The nanobody in this example covers a surface made mostly of β-strands on a DUF3617 family protein from Erythrobacteraceae. The surface mixes aromatic and aliphatic side chains with glutamines, glycines and positively charged arginines, and short stretches of loop border it.

Target sequence: MVRERAVRLAFAAAAAFFAMSWPVAAQAPELAMLDQLDKGNWQLRLRTDGSQRSICVRTGRELIQIRHRQSGCSHFVVQDEPNEVTVQYTCRGDGYGRTTIRREGNALVQIRSQGIQGGAPFSLEGEARRTGAC

Starting nanobody: QVQLQESGGGLVQAGGSLRLSCAASGTIFRILFMGWYRQAPGKEREFVAAIISDGFEFYADSVKGRFTISRDNAKNTVYLQMNSLKPEDTAVYYCAVLVQGPGSPRQKDYWGQGTQVTVSS

A model of the two together, with the target as the first chain:
């Protein structure tokens, strides 16, 4: 098809033009809000059962797997906003979770997490606040 | 305080469909989780599907694309539409609901008595 070859040659020139016309915009790192959180020891206080737990925060991602404390789970970012993120994670053989973290300050967040662990449902709601150094 | 009424089980040929229902009634401030589990003879109970408070749906890998969970919030009822049924889907299906009662942050899970689903080859 001669017309398709001519269009492809013109498209190749247009492709060079398109490459020059589309600058790569700088993109924020994935889950950048978590990077803003102060490093150190944080106290998680769960409103759902009144329990408390210390978490050493280094990257902010330590706050995602509140119920599933194992490594090796896959993460999928569902929502990635300046003050709120939602991450769904899967721990093969032990279930799934969906965690929303809302930033109220670099040392204070609200956390909701729901899912399945060991076949049992869970729903957690609470607040994490930096308390000091790890 | 919370009662679960399950319905919709039965005998069906392979490739057929069934729709399970589970209605929650009683003293409920907030439903956090509604879902389905199943137990085949000689096996452990396994998760099937659930819908959580924000409407997100979880599915076991073995049922993805064949089963659909849905919820009617006005009736506090969860449904499981089971299509393309296989003999391996034969089990007792249990409704499970996680609720928060009025005046308390504490949660309690409630389980139905189970409904038999039998898929003949």
């Amino acid at each position: 098809m001669v017309r398709e070859r001519a269009v492809r040659l013109a498209f190749a020139a247009a492709a060079a033009f398109f490459a020059m016309s589309w600058p790569v915009a700088a993109q924020a790192p994935e889950l950048a809000m978590l990077d803003q959180l102060d490093k150190g020891n944080w106290q998680l206080r769960l409103r759902t059962d009144g329990s408390q737990r210390s978490i050493c925060v280094r990257t902010g991602r330590e706050l995602i797997q509140i119920r599933h404390r194992q490594s090796g789970c896959s993460h999928f970012v569902v929502q990635d906003e300046p003050n709120e993120v939602t991450v769904q994670y899967t721990c093969r053989g032990d279930g799934y979770g969906r965690t929303t973290i809302r930033r109220e300050g670099n040392a204070l967040v609200q956390i909701r997490s729901q899912g399945i662990q060991g076949g049992a449902p869970f729903s957690l709601e609470g607040e994490a606040r930096r308390t000091g150094a790890c | 305080q919370v009662q679960l009424q399950e319905s919709g089980g039965g005998l069906v040929q392979a490739g057929g469909s069934l729709r399970l229902s589970c209605a929650a009634s009683g003293t409920i401030f907030r439903i956090l989780f509604m879902g389905w589990y199943r137990q085949a003879p000689g096996k452990e109970r396994e998760f099937v599907a659930a819908i959580i408070s924000d409407g997100f749906e979880f599915y076991a890998d073995s049922v993805k694309g064949r089963f659909t969970i849905s919820r009617d919030n006005a009736k506090n009822t969860v449904y499981l539409q089971m299509n393309s049924l296989k003999p391996e889907d034969t089990a007792v299906y249990y409704c499970a609901v996680l609720v928060q009662g009025p005046g308390s942050p504490r949660q309690k899970d409630y389980w139905g008595q189970g409904t038999q689903v039998t898929v003949s080859s």

Residues are numbered sequentially along each chain, not by an antibody scheme. All structures and changes in binding described here come from calculation, and none has been measured.

At the outset, the binder's CDR2 lies across the strands: Asp54 forms a salt bridge with target Arg98, Ser53 hydrogen-bonds to target Gln114, and Phe58 rests on target Tyr96 and Gly115. Phe33 in CDR1 and Phe47 in the framework both meet target Ile116. In CDR3, Leu98 lies against target Phe122 and Pro105 against target Thr48. Each mutant of the nanobody is compared with its parent, the best design up to that point.

The first mutant, L32N+D54S+F58Y+R106P, is predicted to bind much more weakly. No reliable pose emerges, so only the parent's contacts can guide an explanation. Serine cannot replace the charge that Asp54 offers target Arg98, asparagine puts a polar group where Leu32 meets target Ser123, and tyrosine adds a hydroxyl to a ring already seated on the strands. Any of these, or the new proline, could be responsible.

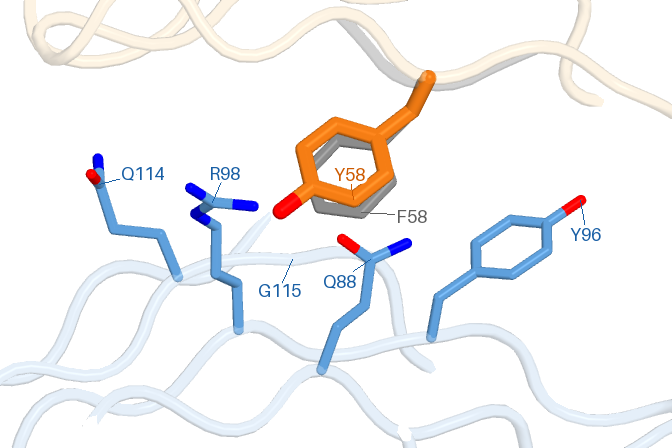
F58Y overlaid on the parent's pose near target Tyr96 and Gly115, with the old side chain gray, the new one orange and target residues blue. In every panel, a dashed line is a polar contact in that particular model; the text goes by what most predictions agree on, which may be fewer bonds.

S53L+P105V is predicted to be neutral. Leucine has no hydroxyl, but position 53 still hydrogen-bonds to target Gln114, now through the backbone. In CDR3, Val105 keeps the contact with target Thr48 and also reaches target Asp49. One small nonpolar residue seems able to stand in for another here, and the parent is retained.

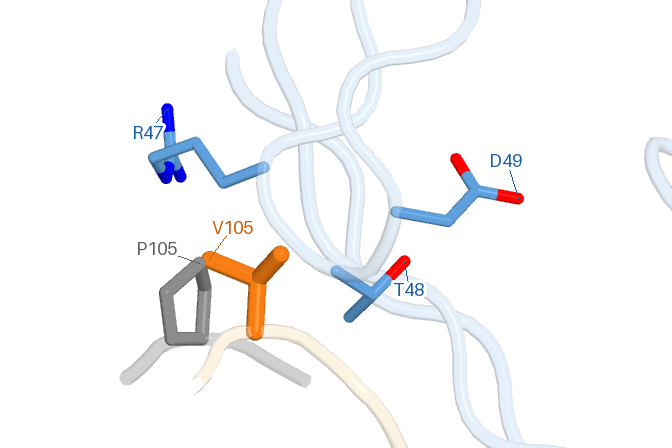
P105V beside target Arg47, Thr48 and Asp49.

With S53D+F56G+E57T+R106L, predicted affinity is much higher. Asp53 keeps a hydrogen bond to target Gln114 and adds a salt bridge to target Arg112. Gly56 gives up the ring that lay on target Gln88 and Arg98, while Thr57 makes a backbone hydrogen bond to that Gln88, where Glu57 had no lasting contact. Leu106 stays clear of the target, and the binder's Phe58 gains contact with target Ile116.

A carboxylate suits this arginine-bearing surface, and glycine may let CDR2 settle closer, but the contributions cannot be separated. All four mutations pass into the new parent.

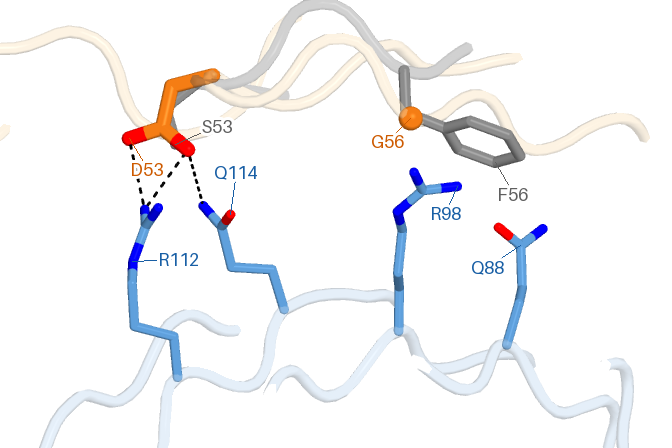
S53D and F56G with target Gln88, Arg98, Arg112 and Gln114.

L98T+L106F leaves predicted binding about the same, and the parent stands. The binder's Leu98 spans target Pro121, Phe122 and Ser123, whereas the shorter threonine only grazes the proline. Binder Leu32 also loses target Ser123, and binder Phe58 loses target Ile116. Phe106 finds no steady partner. The contacts do not explain why these losses cost so little.

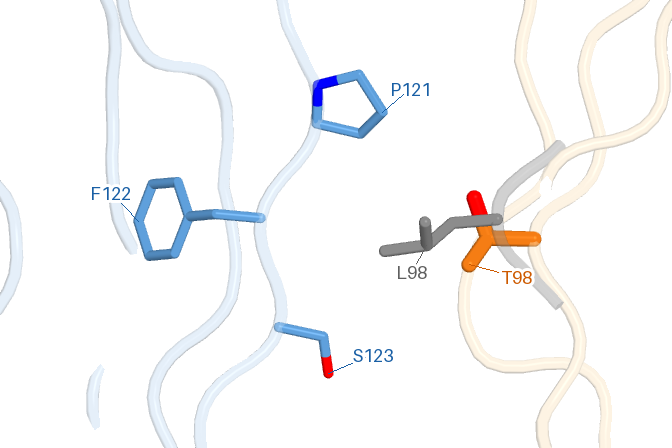
L98T next to target Pro121, Phe122 and Ser123.

The single mutation P105T is predicted to be deleterious and is dropped. Threonine lies against target Thr48 just as proline does, so the local contact says little. Proline's restraint on the CDR3 backbone may be missed, although valine was tolerated in an earlier combination. The binder's Arg30 also comes near the like charge of target Arg112, but the cause remains uncertain.

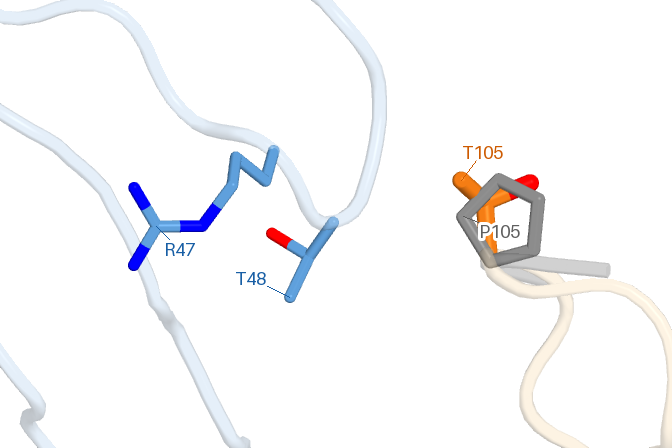
P105T beside target Arg47 and Thr48.

D54Y+Y59Q+L98P+P105W falls far behind in the prediction, and no dependable pose is found. Tyrosine at 54 removes the charge paired with target Arg98. Proline at 98 replaces a well-packed leucine and may distort the base of CDR3, while tryptophan demands much more room beside target Thr48. Tyr59 had only a marginal contact with target Tyr96 to lose. The blame cannot be assigned to one mutation.

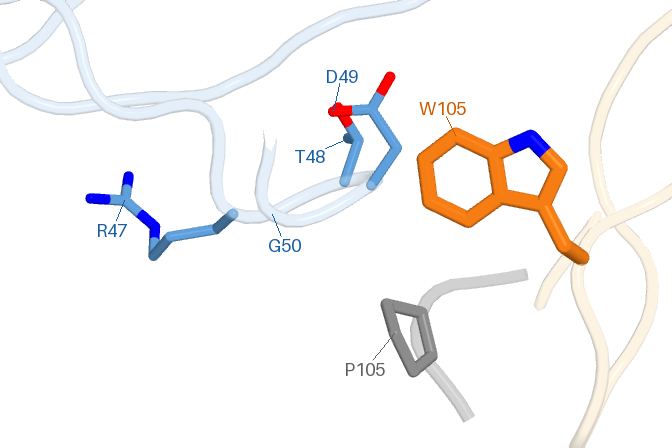
P105W overlaid on the parent's pose, with target Arg47, Thr48, Asp49 and Gly50.

The calculation is indifferent to P105T+L106T, so the parent stays. Thr105 now only brushes target Arg47 and Thr48, and position 106 again has no lasting contact. Since P105T alone was disfavored on this same parent, the neighboring threonine appears to offset it, perhaps by altering the shape of the loop.

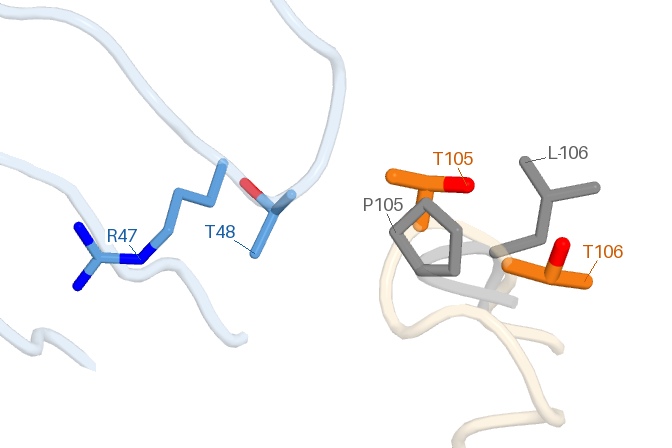
P105T+L106T near target Arg47 and Thr48.

F33I is predicted to bind more tightly. In CDR1, the phenylalanine touches target Ile116 and Pro121, and isoleucine keeps only the proline. Binder Tyr37 loses its hydrogen bond to the backbone of target Gly119, and binder Phe58 leaves target Ile116. Binder Arg30 again approaches target Arg112, so that approach is evidently not decisive.

These contacts do not account for the gain. A compact branched side chain may simply fit better than a ring, and because the mutation is made alone, the effect does belong to it. Ile33 is carried forward.

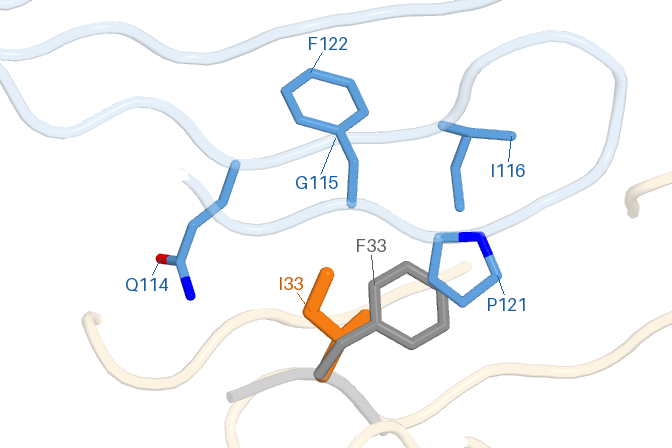
F33I among target Gln114, Gly115, Ile116, Pro121 and Phe122.

G103L makes no real difference to predicted affinity and is not kept. Neither glycine nor leucine at this CDR3 position holds a contact with the target. Added hydrophobic surface has little to offer where there is nothing to bury it against.

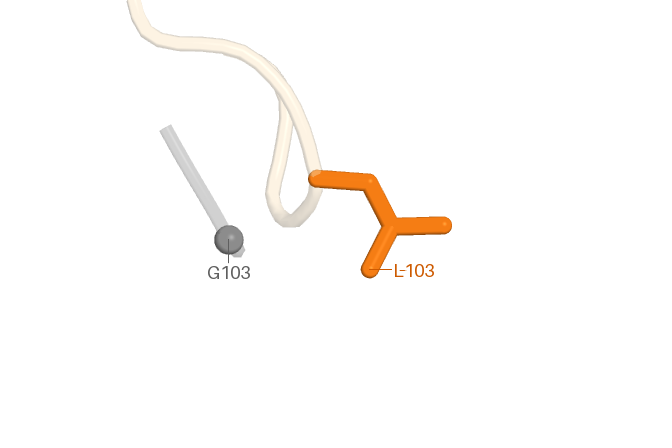
G103L, with no target residue near enough to be drawn.

I33H+I52Y is strongly disfavored by the calculation, which cannot place the mutant with confidence. In the parent, Ile33 rests on target Pro121, and Ile52 in CDR2 lies against target Arg98 and Gln114. Both become rings with polar groups. Crowding is a plausible cause, as is histidine's poorer match to a nonpolar contact.

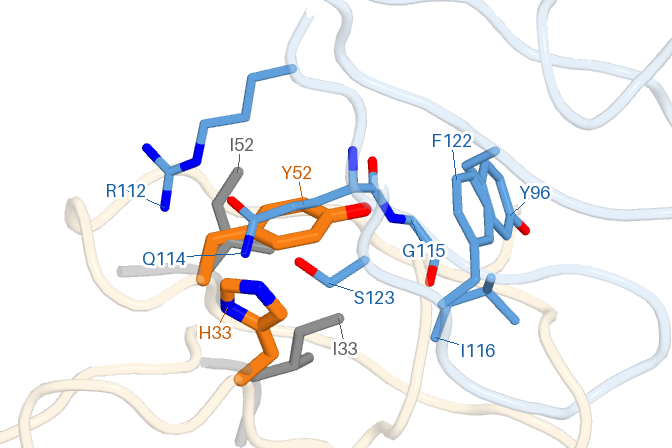
I33H+I52Y overlaid on the parent's pose, near target Arg112, Gln114, Ile116 and Phe122.

For F58L+L98T, predicted affinity is lower. By now the binder's Phe58 covers target Gln88, Tyr96, Gly97, Arg98 and Gly115, and leucine no longer reaches the Gly97 or Arg98. Thr98 again only skims target Pro121, although binder Gln107 gains packing on target Ser123.

Glycines leave a strand's backbone exposed, making a good seat for a flat ring. L98T was tolerated before, so suspicion falls on F58L, though the parent and accompanying mutation differed then. Neither is adopted.

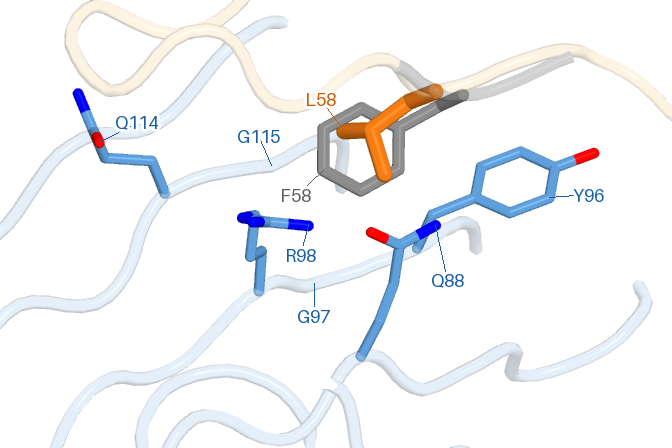
F58L over target Gln88, Tyr96, Gly97, Arg98 and Gly115.

I33V+D54E+G56Y+P105L is predicted to be highly deleterious. Val33 still meets target Pro121, and Leu105 makes only light contact with target Arg47 and Thr48. The larger rearrangement is in CDR2. Glu54 pairs with target Arg112 instead of Arg98, against which Tyr56 now lies. Binder Asp53 gains a hydrogen bond to target Gln114 but loses its bridge to Arg112, and binder Thr57 loses its bond to target Gln88.

Conserving a charge thus need not conserve its partner. The longer acid and the bulky ring may together upset an arrangement in which each arginine has its own aspartate.

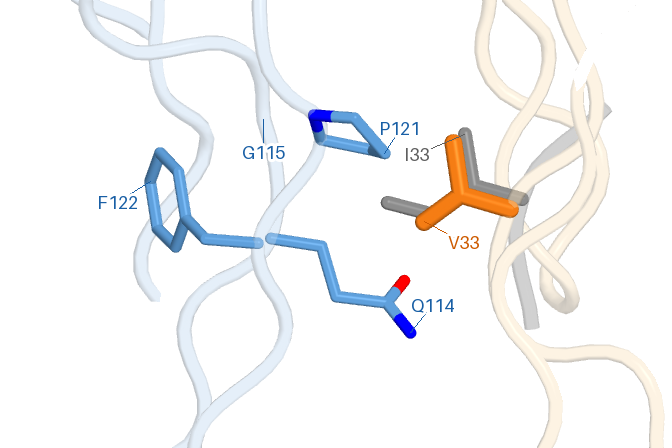
I33V with target Gln114, Gly115, Pro121 and Phe122.

I52T+L106R comes out ahead in the prediction. Threonine keeps isoleucine's contacts with target Arg98 and Gln114, and Arg106, a return to the starting residue, has no steady partner. Nearby, binder Ile33 reaches target Gly115, binder Asp53 adds a backbone hydrogen bond to target Gln114, and binder Tyr37 recovers its bond to target Gly119.

A smaller, more polar β-branched residue plausibly suits these polar neighbors and allows a closer approach, though an indirect effect of Arg106 is not excluded. Both mutations enter the parent.

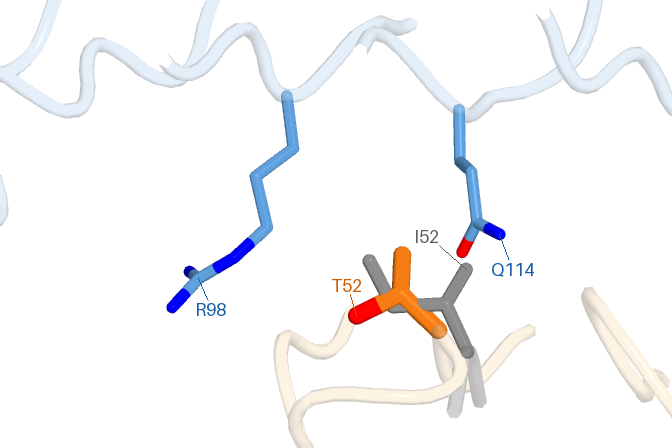
I52T beside target Arg98 and Gln114.

L32I+I33L+D54L+F58I is predicted to bind far more weakly, and yields no trustworthy pose. The CDR1 swaps alter the branching of side chains that rest on target Ser123, Gly115 and Pro121. In CDR2, leucine cannot form a salt bridge with target Arg98, and isoleucine lacks the flat face of Phe58. The CDR2 changes look more damaging chemically, but neither is tested alone.

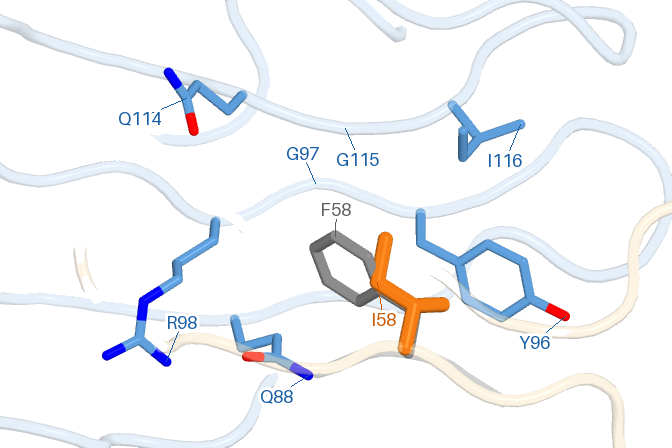
F58I overlaid on the parent's pose, with target Gln88, Tyr96, Arg98 and Gly115.

L98W is disfavored by the calculation, and leucine stays. Despite its size, tryptophan touches only target Pro121, losing the leucine's contacts with target Phe122 and Ser123. Binder Ile33 gains target Gln114, while binder Thr52 parts from target Arg98. The indole is probably too large to sit as leucine does, and shifts the neighboring loops.

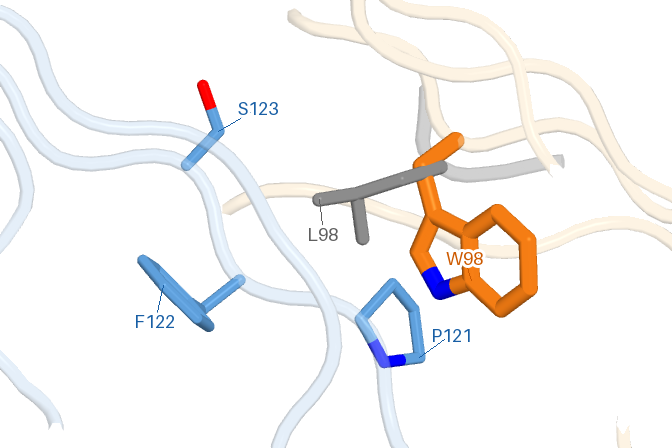
L98W next to target Pro121, Phe122 and Ser123.

The best design overall is therefore the one produced by I52T+L106R. It differs from the start by F33I+I52T+S53D+F56G+E57T, has a confidently modelled interface, and is predicted to bind much more tightly.

Final nanobody: QVQLQESGGGLVQAGGSLRLSCAASGTIFRILIMGWYRQAPGKEREFVAAITDDGGTFYADSVKGRFTISRDNAKNTVYLQMNSLKPEDTAVYYCAVLVQGPGSPRQKDYWGQGTQVTVSS

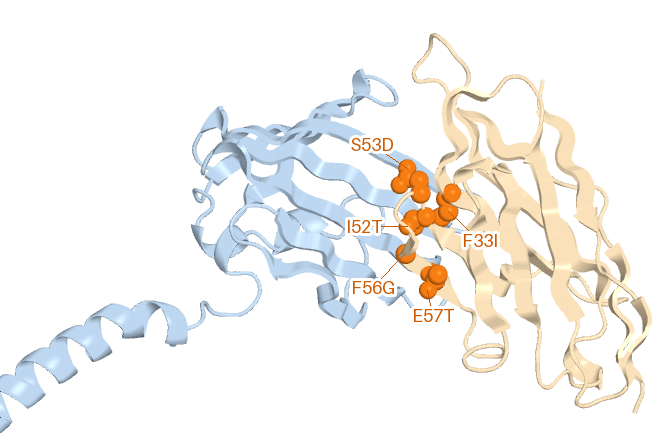
The final complex, with the target pale blue, the binder pale orange and side chains that differ from the start shown as orange spheres.

On this target, the predictions favor a binder whose CDR2 carries much of the interface. Short acids at binder positions 53 and 54 pair with target Arg112 and Arg98, beside a small threonine at 52 and glycine at 56. Phenylalanine at 58 covers the strands around target Tyr96 and Gly115, and the backbones of binder Thr57 and Tyr59 bond to target Gln88 and Tyr96. Medium-sized aliphatic side chains, isoleucine at 33 and leucine at 98, suit the patch around target Pro121. From the framework, Tyr37 bonds to target Gly119 and Phe47 lies on target Tyr96 and Ile116.

The calculations argue against rings at binder positions 33 and 98, and against threonine alone in place of Pro105. They also discourage replacing Asp54 or Phe58 and enlarging positions 52 or 56, although that evidence comes only from combined mutations. Extra hydrophobic bulk at 103 or 106, where the binder has no steady hold on the target, brings no evident gain in predicted affinity.